# Designing an antibody Fv against a plant leucine-rich repeat protein

A phenylalanine on a short helix is the landmark of this binding site. Near it runs a loop carrying glutamine and leucine side chains, and beyond lie strands rich in arginine. The site belongs to a leucine-rich repeat-containing N-terminal plant-type domain-containing protein from Pentapetalae, possibly represented here by a single domain. Nothing has been measured: all structures and outcomes are computed predictions.

Target sequence: MNLTGTIPPHLGNLSFLVRLEFGNNSFHGTLPQELSRLRRLTRVSFANNIFVGTIPSWFGSLSKLQRMRLNGNQFSGSIPTAIFNLSALQGIDLSQGRS

Starting Fv: VH: EVKLHQSGAELVNPGASVKISCKAPGYNLTYFIVEWVKQRPGHGLEWIGEIDPEDGETNYNEKFKDKATFTADTSSNTAYMQLSSLTSDDSAVYYCAKWGYRYWGQGTTVTVSS VL: DIELTQSPSSMYASLGERVTITCKASQDIYALFNWFQQKPGKSPKTLIYHIFKLMDGVPSRFSGSGSGQDYSLIISSLEFEDMGIYYCLQHTYYSATFGGGTKLELK

Structure prediction before any mutation:
Amino acid sequence: MNLTGTIPPHLGNLSFLVRLEFGNNSFHGTLPQELSRLRRLTRVSFANNIFVGTIPSWFGSLSKLQRMRLNGNQFSGSIPTAIFNLSALQGIDLSQGRS
Amino acid sequence: EVKLHQSGAELVNPGASVKISCKAPGYNLTYFIVEWVKQRPGHGLEWIGEIDPEDGETNYNEKFKDKATFTADTSSNTAYMQLSSLTSDDSAVYYCAKWGYRYWGQGTTVTVSS
Amino acid sequence: DIELTQSPSSMYASLGERVTITCKASQDIYALFNWFQQKPGKSPKTLIYHIFKLMDGVPSRFSGSGSGQDYSLIISSLEFEDMGIYYCLQHTYYSATFGGGTKLELK
């Protein structure tokens, strides 16, 4: 099923999550700041959707994040300096276009 | 100091395949993305690609997608790169690296005889 | 692919001298940018990750800076052990790419 809509902010209440997989859907809008509460996340994928806006600086609060995939969306602007706080980060996929 | 241990040097005939291993003793491989890099004398360094051992997902440099194949064996904490259909252009030192290129293996020299 | 142009390609410097090596990218890259050293016959040794973060065990005379397209590695006071080849690396965007290297030799 190809999911549509926006990412629900209440997902930020599921503090046990270590992985988010929203890739290859038709989600739109911006990434909600409530996801900054998910401090156990090690991997996130928002790849291949229709997300817009800037890459959120609150990613810098996800201190255990190892990999983030943002490719295949409509994000704009520079990578926020808060990303430098992510000492565990090993890979970012920011490629434009569909993968 | 954490070190990545790679398999030893290979001397092989054109058209053959080789499989290079990369192990980080004492560390869980699934915590790290493993990168593979080629270095030829006088030609600098080239990214071959990467594997995330947690889910087996790979990304290849388009230049190497028909040359290299990555696998990982989490039970042995070992990542592998297989190089196929070898030619003299494949003679190089091959490195694995992990944790965003913070740690490097010692290198594996592959020599393809003519 | 993002091209990384290092300058200079080689240089001579005296002990105690301040050394600056630059790396210019063909587009803005920011976050995942490393500097590493390679001595003859040895594997790479990463000095700086995430533009300015010093690896454990690397002397504080090494520092990194930069943003956008322009990045620098600085050795505040050159020591004999610092001879070798220095490379920049970006891995913010696929494919990861490397600079051509800077050979640092004692004057």
């Amino acid at each position: 099923m190809n999911l549509t809509g926006t990412i629900p902010p209440h997902l930020g209440n599921l503090s046990f999550l270590v992985r988010l997989e929203f890739g290859n859907n038709s989600f739109h809008g911006t990434l909600p700041q409530e996801l900054s509460r998910l401090r156990r996340l090690t991997r996130v994928s928002f790849a291949n959707n229709i997300f817009v806006g800037t890459i959120p600086s609150w990613f810098g609060s996800l201190s255990k994040l190892q990999r983030m995939r943002l490719n295949g969306n409509q994000f704009s602007g520079s990578i926020p300096t808060a990303i430098f706080n992510l000492s565990a980060l090993q890979g970012i996929d920011l490629s434009q276009g569909r993968s | 100091e954490v070190k990545l241990h790679q398999s030893g040097a290979e001397l092989v005939n054109p058209g053959a395949s080789v499989k290079i291993s990369c192990k980080a003793p004492g560390y869980n491989l699934t915590y790290f993305i493993v990168e593979w890099v080629k270095q030829r004398p006088g030609h600098g360094l080239e990214w071959i690609g990467e594997i995330d051992p947690e889910d087996g997902e790979t990304n290849y440099n388009e230049k190497f997608k028909d040359k290299a194949t990555f696998t990982a064996d989490t039970s042995s904490n070992t990542a592998y790169m297989q190089l196929s259909s070898l030619t003299s252009d494949d003679s190089a030192v091959y490195y694995c690296a992990k944790w965003g290129y913070r740690y490097w293996g010692q290198g594996t020299t592959v020599t393809v005889s003519s | 692919d993002i091209e990384l142009t290092q300058s200079p390609s080689s240089m001579y410097a005296s002990l105690g001298e301040r050394v600056t090596i630059t790396c210019k990218a063909s587009q803005d890259i920011y976050a995942l940018f490393n500097w590493f050293q390679q001595k003859p016959g040895k594997s790479p040794k990463t000095l700086i990750y995430h533009i300015f973060k010093l690896m454990d065990g690397v002397p504080s005379r090494f520092s990194g800076s930069g943003s956008g397209q322009d990045y620098s590695l600085i050795i505040s006071s050159l020591e004999f052990e610092d001879m070798g080849i220095y490379y920049c690396l970006q891995h913010t965007y696929y494919s990861a790419t490397f600079g051509g290297g800077t050979k640092l030799e004692l004057k």

Numbering is sequential along each chain and follows no antibody scheme. Binder residues are marked VH or VL, and unmarked residues belong to the target.

In the starting model, the acidic CDR-H2 loop forms salt bridges with target R19, R43, R67 and R69. VH W99 rests against Q90, while CDR-L1 and CDR-L2 cover the hydrophobic surface around F84 and I92. Each round is compared with the working design, the best design up to that point.

## 1. VL T92→N

VL T92, in CDR-L3, grazes target I79, I92 and L94. Set against the starting design, the predicted affinity of the asparagine variant comes out ahead, and the change is kept.

VL N92 only brushes I92, but its neighbours adjust: VL Y30 trades S78 for L94, and VL H91 meets Q90. VH E57 also gains a salt bridge to R67. Removing the β-branched threonine may let the surrounding loops settle better.

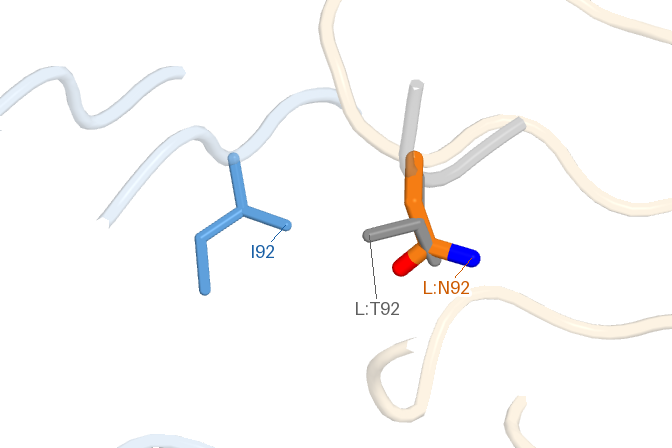
VL T92→N beside target I92, with the old binder laid onto the new pose, the old side chain gray, the new one orange and the target blue. These views use one predicted model apiece and draw its polar contacts as dashes; a bond that most other predictions lack is treated as absent in the text.

## 2. VH Y31→N

VH Y31, in CDR-H1, hydrogen-bonds to target Q66 through its backbone. The prediction for asparagine is enhanced binding, and it joins the working design.

The backbone bond survives, and VL Y30 gains a hydrogen bond to the backbone of L94. A backbone contact should not need an aromatic ring, although that does not explain the gain.

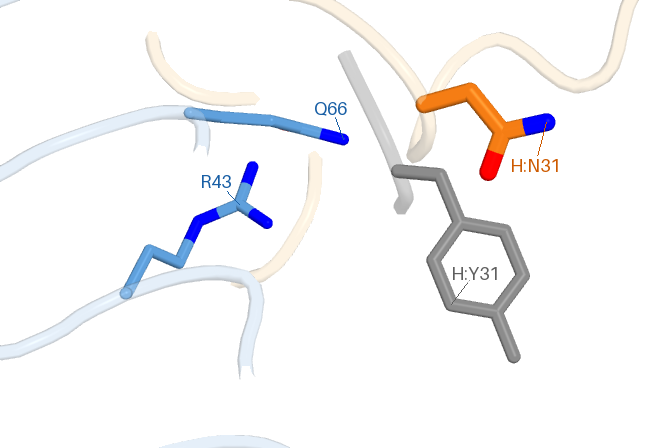
VH Y31→N with target R43 and Q66.

## 3. VH D55→Q and W99→Q, VL F52→M and N92→F

VH D55 pairs with target R19, and VH W99 lightly touches A88 and Q90. VL F52 lies against F84, and VL N92 against I92. If the binder takes on these changes, its engagement will likely be severely impaired, so they are dropped.

The variant cannot be placed reliably on the target. Losing a charge and aromatic surface together is plausibly costly, but no single change can be blamed.

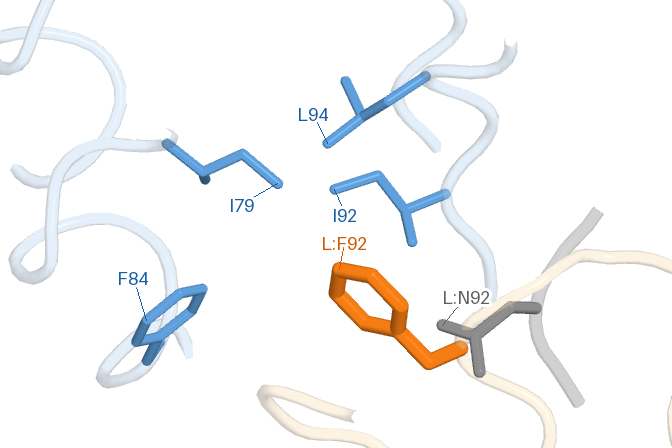
VL N92→F with target I79, F84, I92 and L94.

## 4. VH T30→Q, I33→W and D52→F

VH T30 skims target R43 and Q66, VH I33 sits against R67 and Q90, and VH D52 forms salt bridges with R19, R43 and R67. Under these changes, modelled affinity moves downward, and the working design stands.

VH W33 retains the isoleucine's contacts, while VH Q30 finds no lasting partner. VH F52 leans on R43 but cannot neutralize it. The missing carboxylate is a likely cost, even though VH D55 and VH E57 now pair with R43.

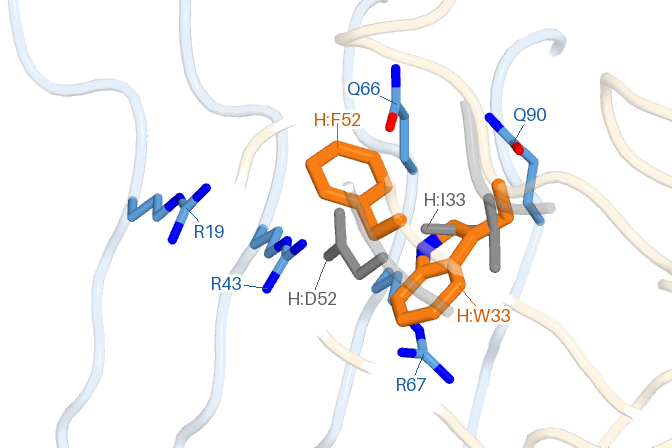
VH I33→W and D52→F among target R19, R43, Q66, R67 and Q90.

## 5. VH T30→S

VH T30, in marginal contact with target R43 and Q66, now changes alone. The computed affinity of the serine variant comes out about even with the working design, which keeps threonine.

Serine still grazes R43, suggesting that the threonine methyl group contributes little.

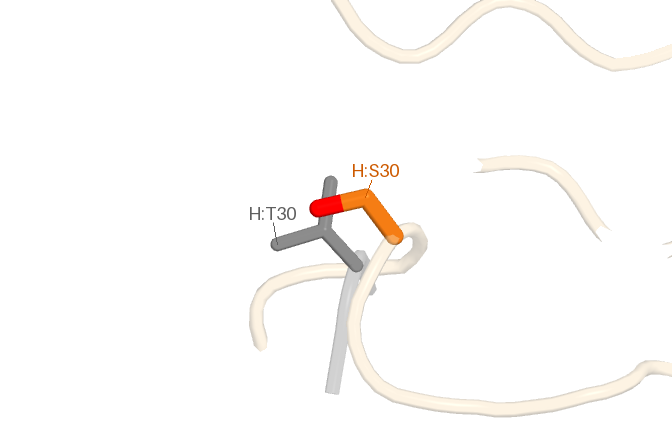
VH T30→S, with no target residue close enough to draw.

## 6. VL S95→P

VL S95, in CDR-L3, has no persistent contact with the target. Proline is predicted to reduce binding sharply and is not adopted.

No dependable binding pose emerges. Proline restricts the backbone and removes an amide hydrogen, so it may distort the loop that presents VL Y93 and VL Y94.

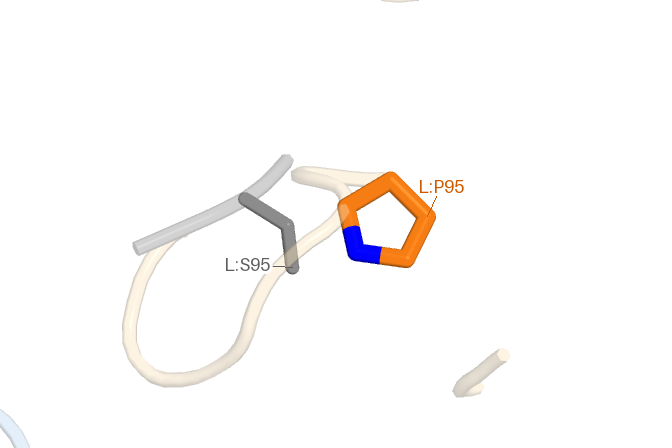
VL S95→P laid onto the earlier design's pose, with no target residue near enough to show.

## 7. VH E54→Y, VL Y30→L and H50→G

VH E54 pairs with target R19 and R43. VL Y30 covers I79, I92 and L94 and hydrogen-bonds to the backbone of L94 and S95, while VL H50 touches S87 and bonds to the backbone of L89. With these replacements, engagement is expected to be impaired, and none is kept.

VH Y54 rests on R19 without a salt bridge, VL L30 retains the packing but loses the hydrogen bonds, and VL G50 loses contact. Each change removes polar interactions, and any could contribute to the decline.

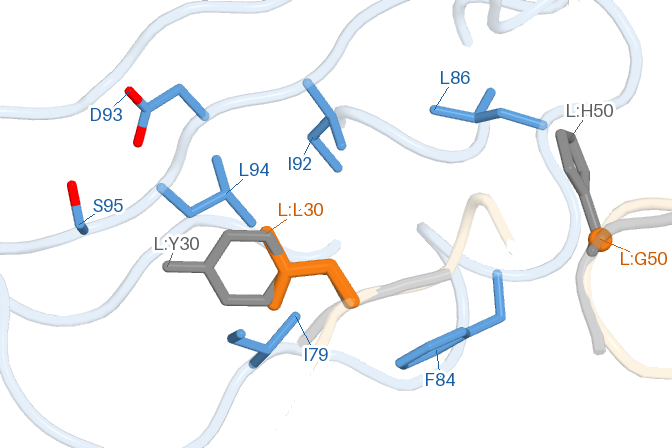
VL Y30→L and H50→G with target I79, F84, L86, I92, L94 and S95.

## 8. VH G56→D

VH G56 lies in CDR-H2 without a steady target partner. Under the change to aspartate, predicted affinity moves upward, and it is carried forward.

VH D56 has no steady partner either, and VL Y30 loses its hydrogen bond to L94, so the contacts do not explain the gain. Extra negative charge may attract the arginines at a distance, or replacing glycine may stiffen the loop.

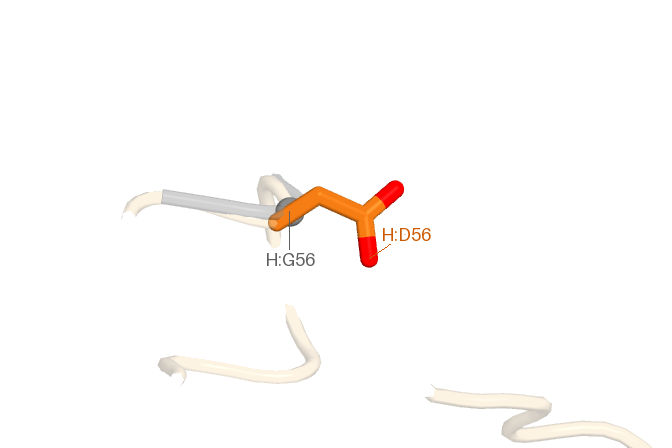
VH G56→D, with no target residue within drawing range.

## 9. VH F32→S, V34→I and Y101→F

VH F32 lies against target Q66 and Q90, whereas VH V34 and VH Y101 make no sustained contact. The variant's modelled affinity comes out ahead, and all three changes enter the working design.

VH S32 only skims Q66 and Q90, the other two positions remain out of contact, and VH D52 loses its packing against R67. The benefit may lie in how the loops are supported, but it cannot be assigned to one change.

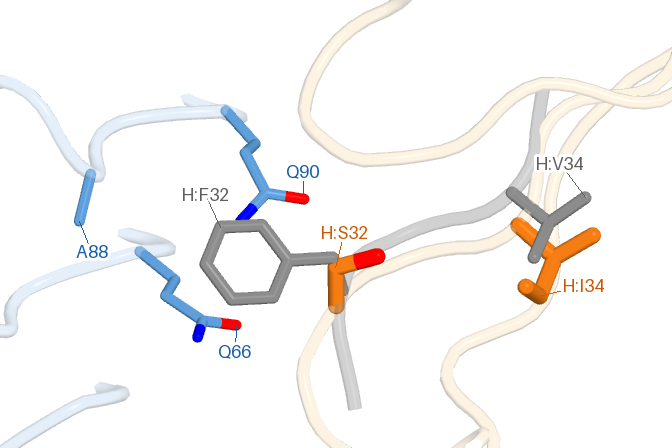
VH F32→S and V34→I near target Q66, A88 and Q90.

## 10. VH I33→E, E50→D and D52→E

VH I33 contacts target R67 and Q90, bonding to the latter through its backbone. VH E50 pairs with R67, and VH D52 with R19, R43 and R67. The prediction is reduced binding, and the set is discarded.

VH E33 gains a salt bridge to R67 but releases Q90. The shorter VH D50 loses contact, and VH E52 merely brushes R43 and R67. Added acidity apparently cannot make up for poor placement.

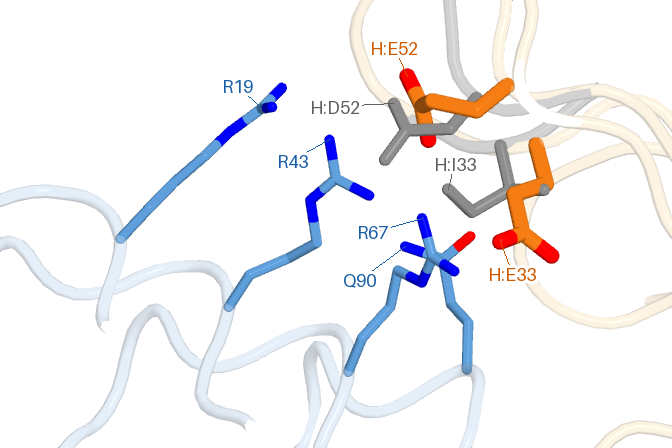
VH I33→E and D52→E with target R19, R43, R67 and Q90.

## 11. VL L32→I

VL L32, in CDR-L1, lies along the target from L89 to I92. If the binder takes on isoleucine, its predicted engagement is impaired, so leucine stays.

VL I32 holds Q90 and I92 but loses L89 and G91. VL A31 also leaves F84, and new backbone bonds from VL Y30 and VL H50 do not compensate. Because the side chains are isomers, the position of the branch probably decides the fit.

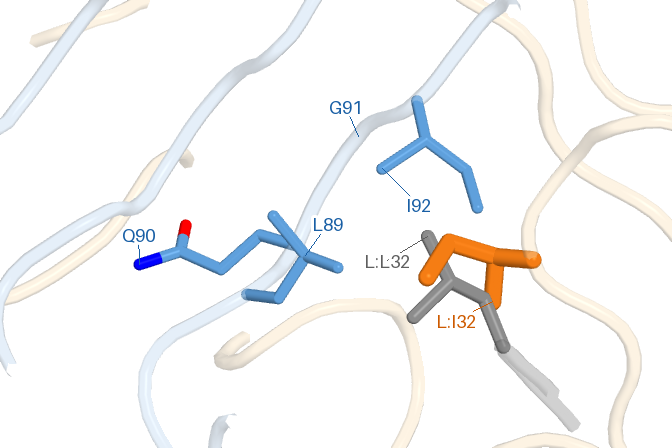
VL L32→I against target L89, Q90, G91 and I92.

## 12. VL N92→T

This change restores the starting residue where VL N92 lightly touches target I92. Under the reversion, computed affinity moves steeply downward, and asparagine remains.

Threonine again grazes I79, I92 and L94, while VL Y30 loses its packing on I92 and L94. CDR-H1 gains bonds to R43 and Q90 but loses that to Q66. Together with round 1, this suggests that threonine hinders the seating of VL Y30.

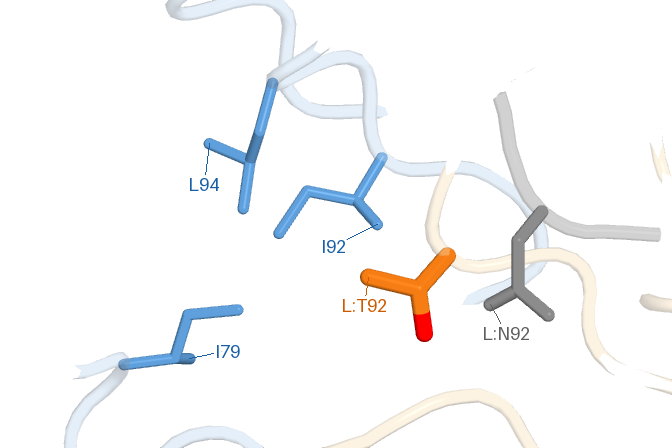
VL N92→T with target I79, I92 and L94.

## 13. VH D55→G and W99→Y, VL Y94→G

VH D55 pairs with target R19, and VH W99 covers A88 and Q90. VL Y94 spreads across R67, R69 and G91 to D93, and bonds to the backbone of M68. The variant's predicted affinity comes out behind the working design, which is unchanged.

VH G55 loses the salt bridge, VH Y99 keeps only Q90, and VL G94 offers just a backbone hydrogen bond to I92. The smaller residues probably surrender more than new backbone bonds elsewhere recover.

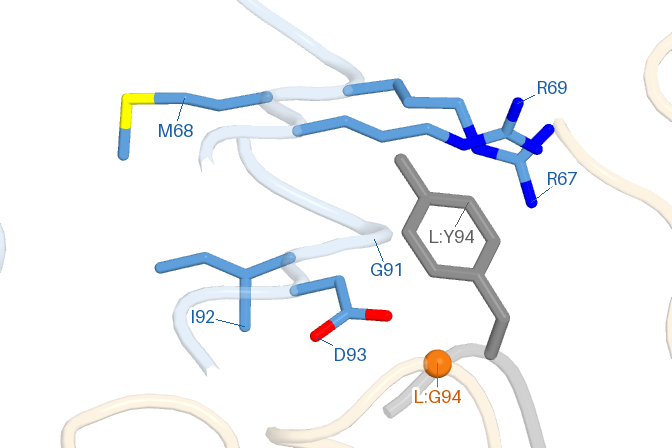
VL Y94→G with target R67, M68, R69, G91, I92 and D93.

## 14. VH R102→K

VH R102, in CDR-H3, hydrogen-bonds to the target backbone at S87 and L89. Lysine is predicted to reduce binding and is set aside.

VH K102 reaches only S87, and VH W99 loses its packing on A88 and Q90. Since the charge is conserved, arginine's advantage likely comes from its broad guanidinium group, which can span separate carbonyls.

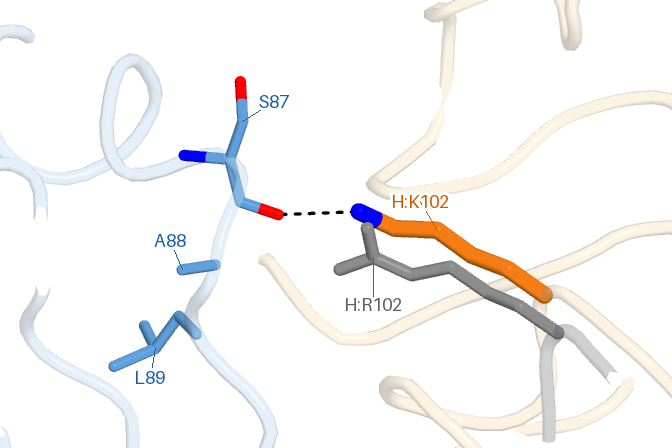
VH R102→K beside target S87, A88 and L89.

## 15. VL K53→N

VL K53, in CDR-L2, skirts the target from F84 to S87. If the binder takes on asparagine, its engagement will likely be preserved. With no clear predicted gain, lysine stays.

VL N53 hydrogen-bonds to the backbone of F84, and a positive charge seems unnecessary here.

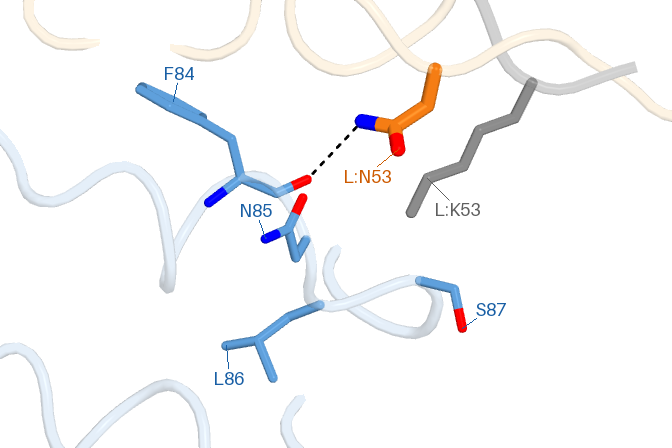
VL K53→N alongside target F84, N85, L86 and S87.

## 16. VL A31→S

VL A31 rests against target F84. Under the change to serine, modelled affinity hardly moves, and alanine is retained.

VL S31 only brushes F84 and I92, but VL L32 takes up contact with F84, and VL Y30 shifts from I92 toward S95. CDR-H1 loses some contact with Q66 and Q90. The gains and losses appear to cancel.

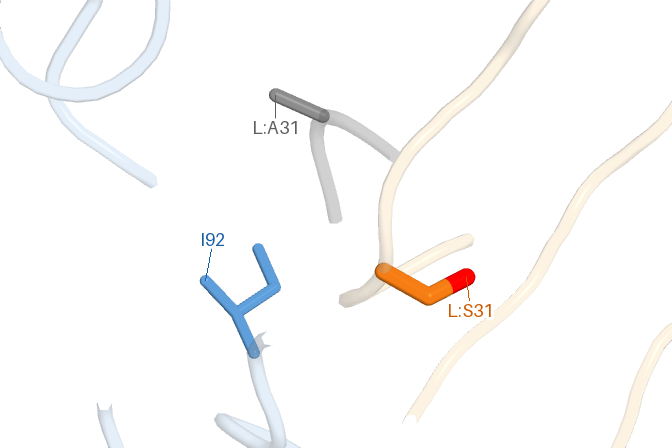
VL A31→S near target I92, with the old binder laid onto the new pose.

## 17. VH D52→E and E57→D, VL N92→R and Y94→E

VH D52 pairs with target R19, R43 and R67, and VH E57 with R67 and R69. VL N92 grazes I92, while VL Y94 covers R67, R69 and G91 to D93. The variant's computed affinity comes out ahead, and it becomes the working design.

VL R92 forms a salt bridge with D93, and VL E94 with R69. VH E52 pairs with R43 and R67, while VH D57 and VH E50 lose their salt bridges. Charge matching by CDR-L3 is a plausible reason, though no change is isolated. VH E52 engages far less in round 10, so its fit seems to depend on its neighbours.

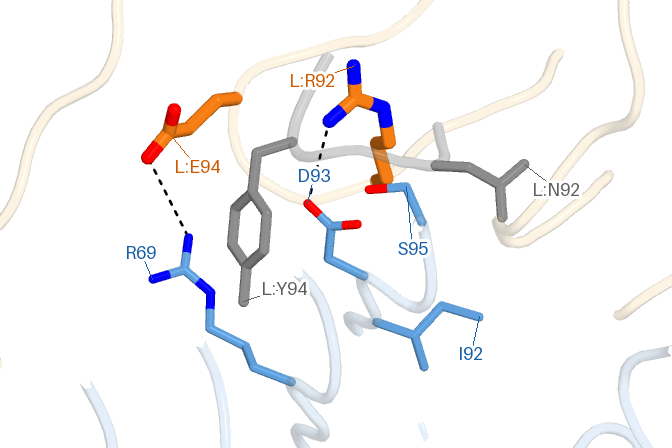
VL Y94→E and N92→R with target R69, I92, D93 and S95, the old binder laid onto the new pose.

## 18. VH E52→W and W99→H, VL H50→V and E94→R

VH E52 pairs with target R43 and R67, and VL E94 with R69. VH W99 covers Q66, A88 and Q90, while VL H50 bonds to the backbone of F84, L86 and L89. The prediction is greatly reduced binding, and the changes are rejected.

VH W52 lies against R67, Q90 and G91 without salt bridges. VH H99 keeps only Q90, VL V50 touches F84 without hydrogen bonds, and VL R94 puts a positive charge beside R69. Repulsion and lost polar contacts probably act together.

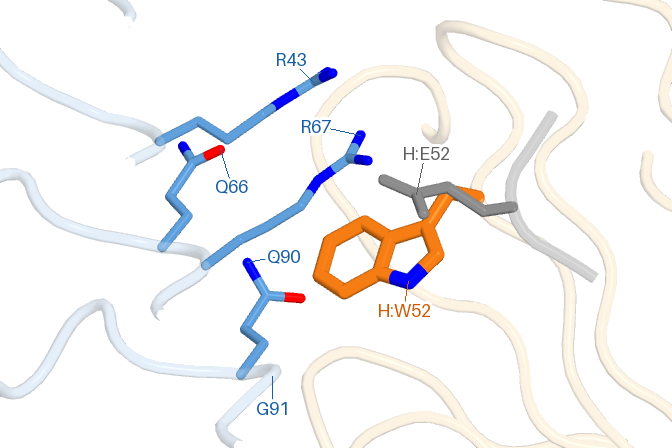
VH E52→W among target R43, Q66, R67, Q90 and G91.

## What the target asks of a binder

The best design is that of round 17, which is predicted to bind far better than the start. It carries VH Y31→N, F32→S, V34→I, D52→E, G56→D, E57→D and Y101→F, together with VL T92→R and Y94→E.

Final Fv: VH: EVKLHQSGAELVNPGASVKISCKAPGYNLTNSIIEWVKQRPGHGLEWIGEIEPEDDDTNYNEKFKDKATFTADTSSNTAYMQLSSLTSDDSAVYYCAKWGFRYWGQGTTVTVSS VL: DIELTQSPSSMYASLGERVTITCKASQDIYALFNWFQQKPGKSPKTLIYHIFKLMDGVPSRFSGSGSGQDYSLIISSLEFEDMGIYYCLQHRYESATFGGGTKLELK

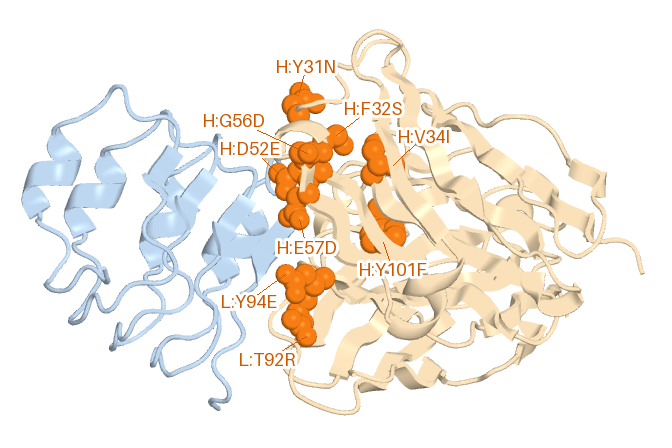
The final complex, with the target pale blue, the binder pale orange and side chains that differ from the start as orange spheres.

The predictions favor well-placed acids opposite the target's arginines: VH E52, VH E54 and VH D55 share R19, R43 and R67, and VL E94 meets R69. An aspartate at VH 56 helps without steady contact, and VL R92 supplies the opposite charge for target D93.

Around F84 and the adjoining loop, they favor hydrophobic packing combined with hydrogen bonds to the target backbone. VL L32, VL I51 and VL F52 surround F84, VH W99 covers Q90, VH I33 rests on R67, and VL Y93 lies across the strands. VL Y30, VL H50 and VH R102 bond to the backbone. VH 30, VL 31 and VL 53 tolerate the small polar replacements tried.

The predictions disfavor threonine at VL 92, proline at VL 95, and even the conservative isoleucine at VL 32 or lysine at VH 102. With less certainty, because the changes come in groups, they also disfavor neutralizing the CDR-H2 acids, shrinking VH W99 or VL H50, and placing a positive charge beside target R69.